This site on the chromosome partitioning protein ParA from Rothia mixes nonpolar side chains with acidic and basic ones. A binder has to cover the greasy surface while finding partners for any charges it cuts off from water. All structures and outcomes here are computed rather than measured, so real binding may differ.

The target sequence is: MKKLWAPGVFLSTGFLLAGCAGSTSSTQATPSLEAQQNISAAATVDTQATEKVDSMISTSDNVERAYQHLASECMVSKGYPDRKTYYMVETFPVRSLLSPQPLSVEYARNSGYPSPTPPSRYASLEGSINMTEQEGKAYYGDNGKGGCREEAELKLYGSETLAGTQEEVTKKLLPYIRVSVSDGAYSSLDDEWARCMAERGYTYSSSDIAYDAVRGTPTEQQTAIDDATCREKINFEEKTGQVLDAYMTTFLEKEQGLIEQVTTAKKTAEENARKILS

The starting design, a 92-residue minibinder, is: MDKEIEEAMKFLEKEFPEFRDEEVEIIIDMVRELIELYEKMKKSGTWTPEQDRLLARQRRFVERLADPRDKKLYILVKKLFDLIEKDREERE

Each variant is built on and compared with the best design so far, called the template.

## Positions 18 and 19

What do E18->K and F19->H do together in a binder loop?

The prediction hardly changes, and the template stays. E18 only grazes target N143, and K18 finds no lasting partner. H19, like F19, brushes target Y140 and G141, so there seems little to lose here.

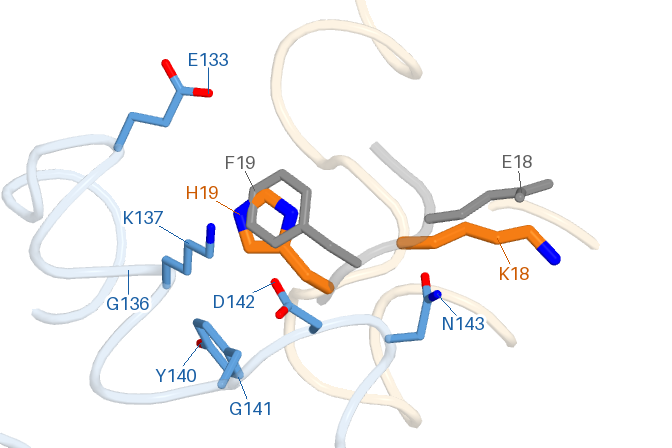
E18->K and F19->H, with old side chains gray, new ones orange and target residues, including Y140, G141 and N143, blue. Only one of the repeated predictions is pictured each time, with dashes for its possible hydrogen bonds; the text counts only contacts that most of the models share.

## Positions 26 and 78

How does the binder fare with I26->L in helix 2 and K78->R in helix 4?

It comes out level, and neither mutation is kept. I26 rests against target W5 and K171, whereas L26 meets target F10. Position 78 remains positive, so any repulsion from target R215 probably persists.

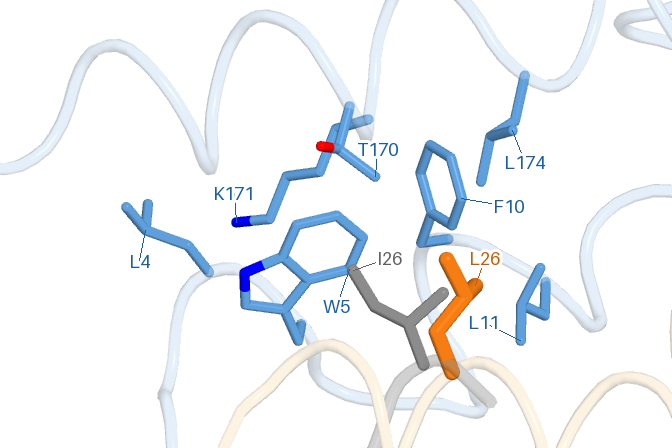
I26->L with target W5, F10 and K171.

## Arginine at 65

What follows from L65->R in helix 3?

This mutation is predicted to destabilize the complex and is dropped. L65 lies against target L97 and L174, while the arginine variant cannot be placed reliably. A charge is probably costly to bury among these leucines.

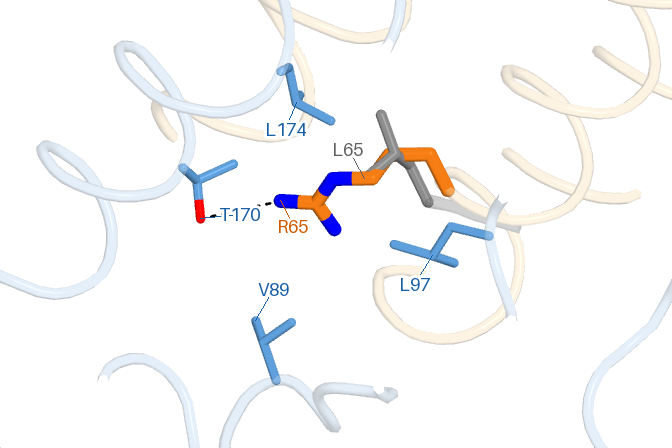
L65->R with target L97 and L174.

## Position 63

Does reversing a charge in helix 3 with E63->R matter?

Yes, the variant comes out behind in the prediction and is discarded. E63 has no consistent target partner and the variant's placement is uncertain, so contacts do not explain the result.

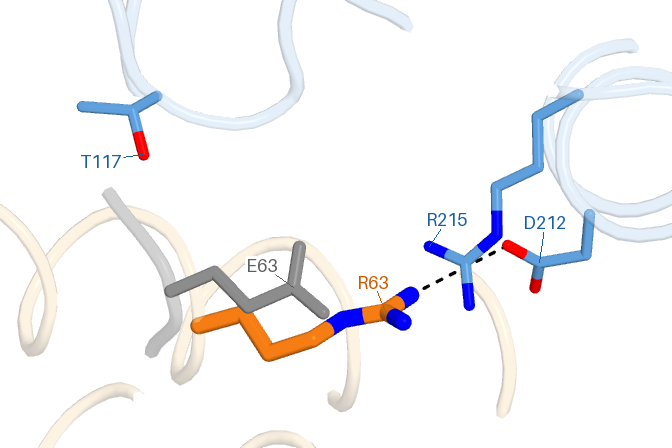
E63->R with target T117, D212 and R215.

## Positions 50 and 61

What happens when helix 3 receives both E50->S and F61->W?

The pair is predicted to destabilize the complex, so the template stands. S50 gives up a hydrogen bond to target S187. F61 nestles among target L97, L174, I177 and R178; W61 keeps the leucines but trades the others for target W5. The binder shifts, breaking salt bridges from its D21 and R59 to target R149 and D212. Tryptophan may be too bulky, though either mutation could be responsible.

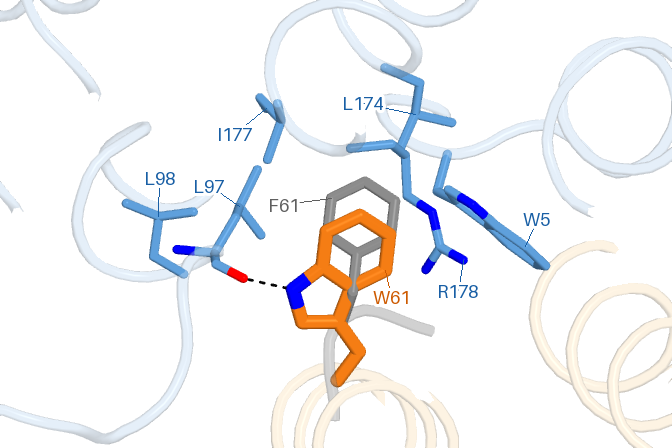
F61->W with target W5, L97, L174, I177 and R178.

## Positions 18 and 57

How does E18->L in the loop combine with R57->Y in helix 3?

The variant falls far behind in the prediction and is dropped. It has no dependable placement on the target. In the template, E18 merely skims target N143, but R57 touches target V181, hydrogen bonds to the target's S99 backbone and forms a salt bridge with target D190. Losing the arginine is the likelier cause, although it is not tested alone.

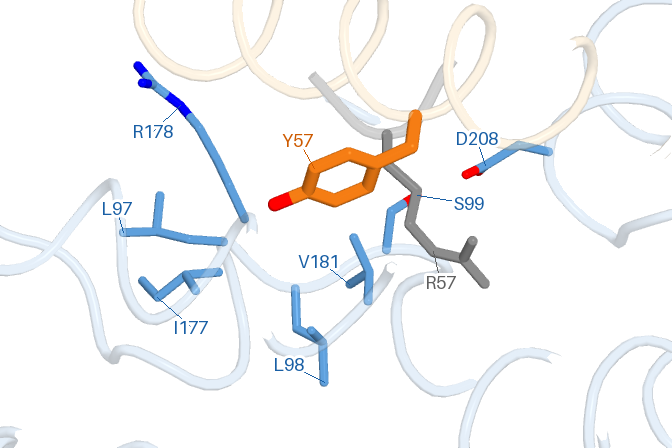
R57->Y with target S99, V181 and D208.

## Position 29

What does an aromatic ring do in helix 2, introduced by D29->Y?

It is predicted to destabilize the complex and is not retained. D29 scarcely reaches target K3, and Y29 only brushes target T13. Meanwhile the binder moves, separating its P68 and R69 from target F92 and V89, which may account for the setback.

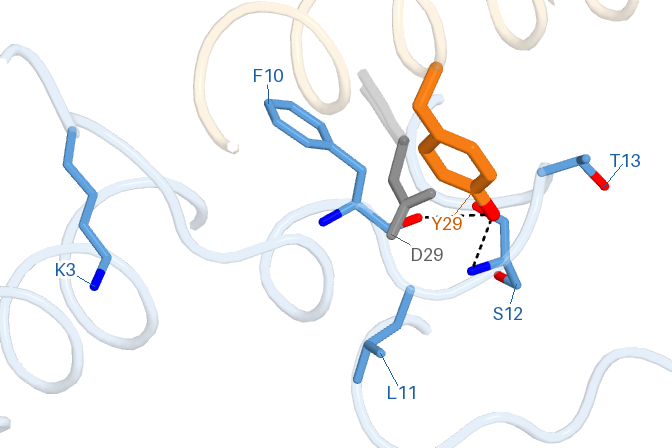
D29->Y with target K3 and T13.

## Position 68

What is the effect of P68->F near the end of helix 3?

The variant comes out ahead in the prediction and becomes the template. Proline contacts target E90 and F92, whereas phenylalanine spreads across target F92, P93, S96, L97 and P118. The larger ring plausibly covers this mostly nonpolar patch better. As the binder resettles, its E23 gains a hydrogen bond to target T170, although R53 and R57 lose theirs to the target backbone.

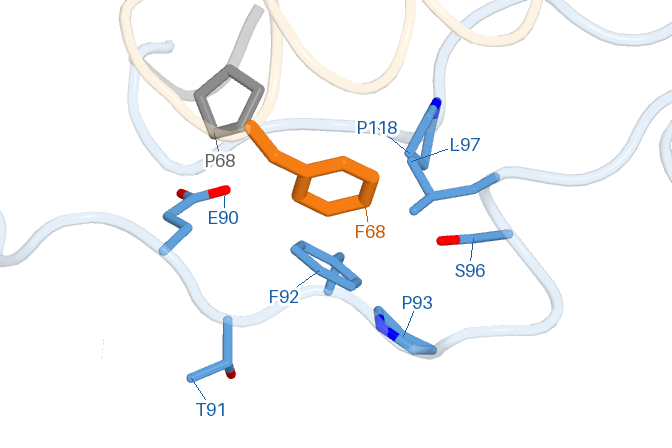
P68->F with target F92, P93, S96, L97 and P118.

## Methionine at 65

How does L65->M, which keeps this helix 3 position nonpolar, compare?

It comes out behind in the prediction, so leucine stays. In this template L65 touches target F92 and L174; methionine keeps both and adds target L97. The contacts do not explain the loss, though ordering a more flexible side chain may carry a cost.

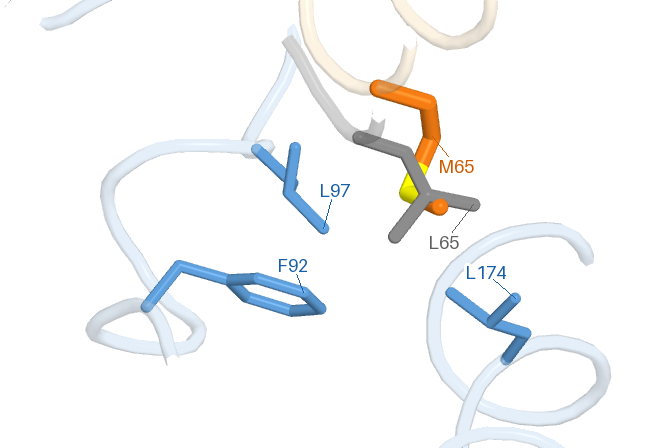
L65->M with target F92, L97 and L174.

## Position 60

What comes of removing a charge from helix 3 with R60->N?

The prediction is essentially unmoved, and R60 remains for now. Arginine forms a salt bridge with target D212 but sits near the positive target R215. Asparagine avoids that repulsion and hydrogen bonds to target D208 and D212. Contacts lost elsewhere, along target P116 to P118, may offset any benefit.

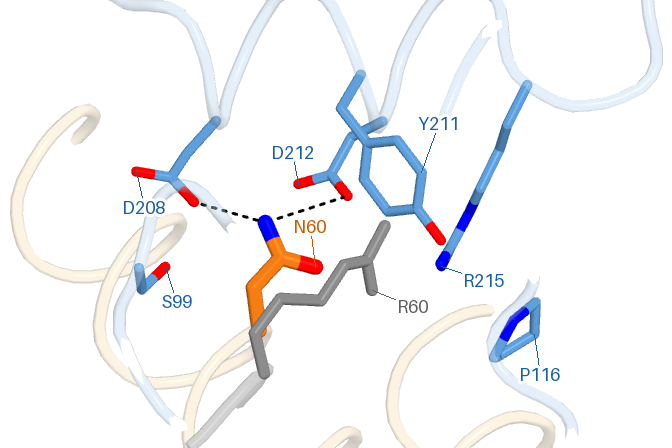
R60->N with target D208, Y211, D212 and R215.

## Position 22

Does E22->N in helix 2 alter the prediction?

Not appreciably, and the template is unchanged. E22 pairs with target K171 but lies close to the like-charged target E167. N22 hydrogen bonds to E167 instead, so shedding both an attraction and a repulsion appears to be an even trade.

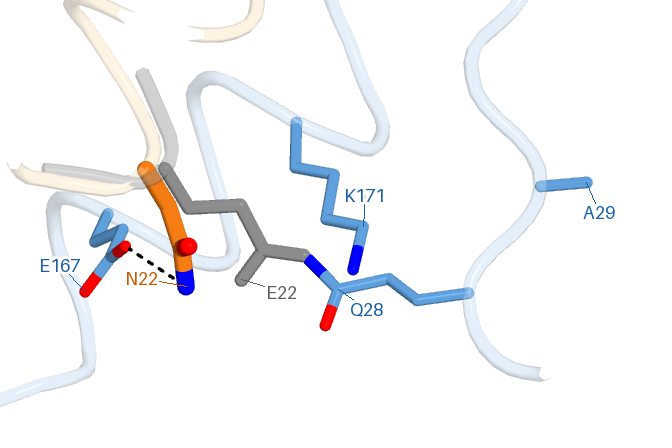
E22->N with target E167 and K171.

## Positions 18 and 54

Where do E18->F in the loop and L54->I in helix 3 leave the design?

They leave it about even in the prediction and are not carried forward. E18 now rests on target G136 and K137, and F18 adds target E133. I54 loses leucine's contact with target F15 and only grazes target S12 and S182. The effects may cancel, or both may be small.

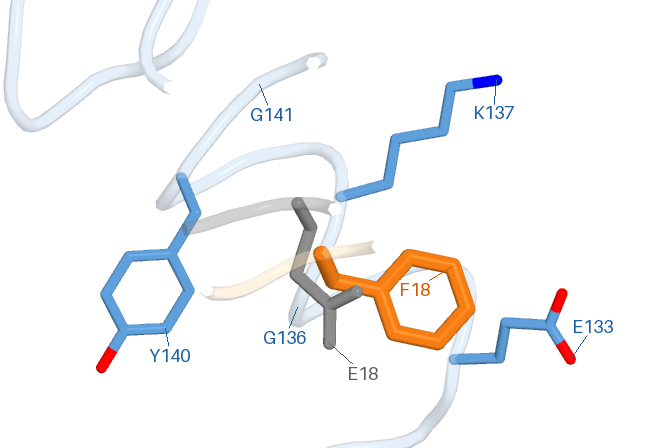
E18->F with target E133, G136 and K137.

## Positions 30 and 49

What results from M30->W in helix 2 together with P49->K in helix 3?

The pair is predicted to stabilize the complex, and both join the template. M30 lies against target R178, and the broader W30 also covers target L174. P49 hardly reaches target S205, while K49 leans on it and forms a salt bridge with target D191. Nonpolar burial and charge pairing could each help, but their shares cannot be separated.

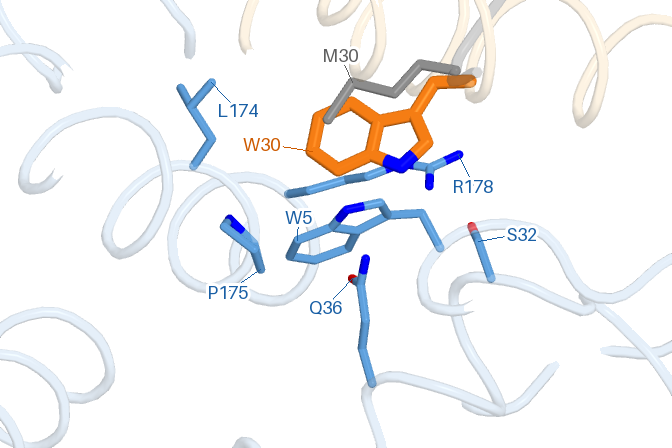
M30->W with target L174, P175 and R178.

## Position 60 again

How does R60->N fare on the template carrying W30 and K49?

This time it comes out ahead in the prediction and is kept. Salt bridges from R60 to target D208 and D212 become hydrogen bonds, and contact with target Y211 survives. The binder shifts, bringing its E23, W30 and R57 against target L174, P175 and D208 respectively, while its F68 leaves target P93 and S96. Because the same mutation was neutral earlier, the benefit probably depends on how the surrounding interface settles.

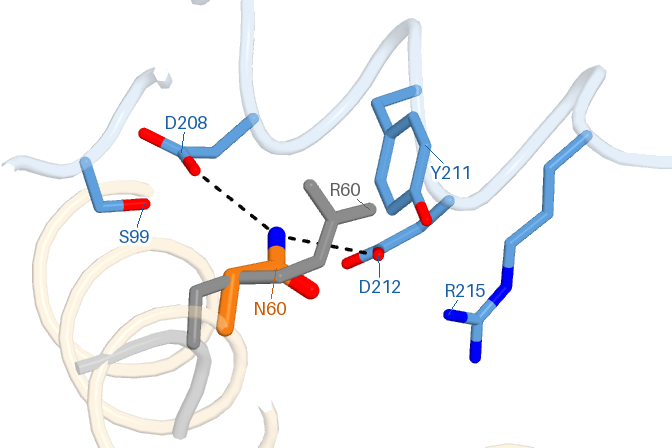
R60->N with target D208, Y211 and D212.

## Position 67

What does D67->Y in helix 3 change?

The variant ties with the template in the prediction, so aspartate stays. D67 touches target P116; tyrosine also hydrogen bonds to that residue's backbone and extends over target T117 and P118. Why the wider contact brings no advantage is unclear.

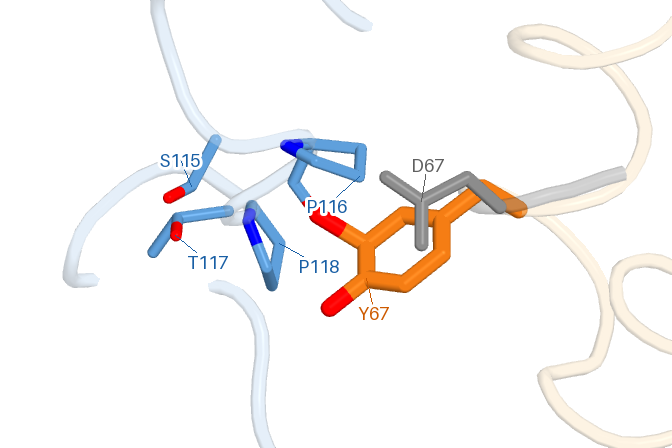
D67->Y with target P116, T117 and P118.

## What the target favors

The best design carries M30->W, P49->K, R60->N and P68->F, and it comes out far ahead of the start in the prediction, with a confidently modelled interface: MDKEIEEAMKFLEKEFPEFRDEEVEIIIDWVRELIELYEKMKKSGTWTKEQDRLLARQRNFVERLADFRDKKLYILVKKLFDLIEKDREERE

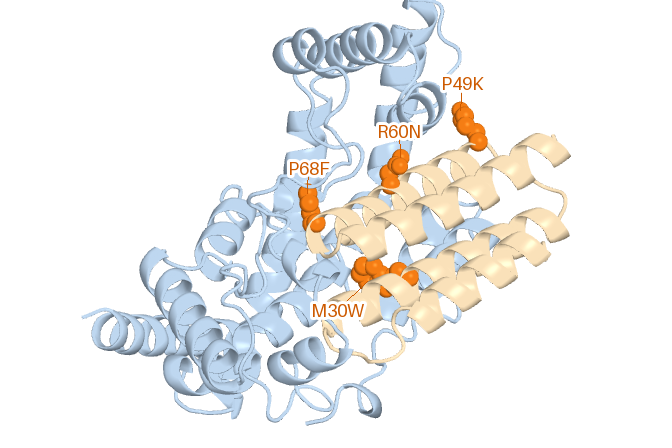
The final complex, with the target pale blue, the binder pale orange and side chains that differ from the start as orange spheres.

The predictions favor a nonpolar face on binder helix 3, with F61, L65 and F68 covering target F92, L97, L174 and I177. Phenylalanine outperforms proline at 68, and leucine suits 65 better than arginine or methionine. From helix 2, W30 extends this cover over target L174, P175 and R178, though it is favored only as tested, together with K49.

The target's acidic residues call for polar partners. Binder K49, R53 and R57 supply positive charge to target D190 and D191, and binder R59 pairs with target D212. At binder position 60, a short neutral amide is favored once W30 and K49 are present.

The predictions argue against arginine at binder position 63, tyrosine at 29, E50->S with F61->W, and especially E18->L with R57->Y. Extra contact alone is a poor guide, since Y67 and M65 both touch more of the target without improving the modelled complex.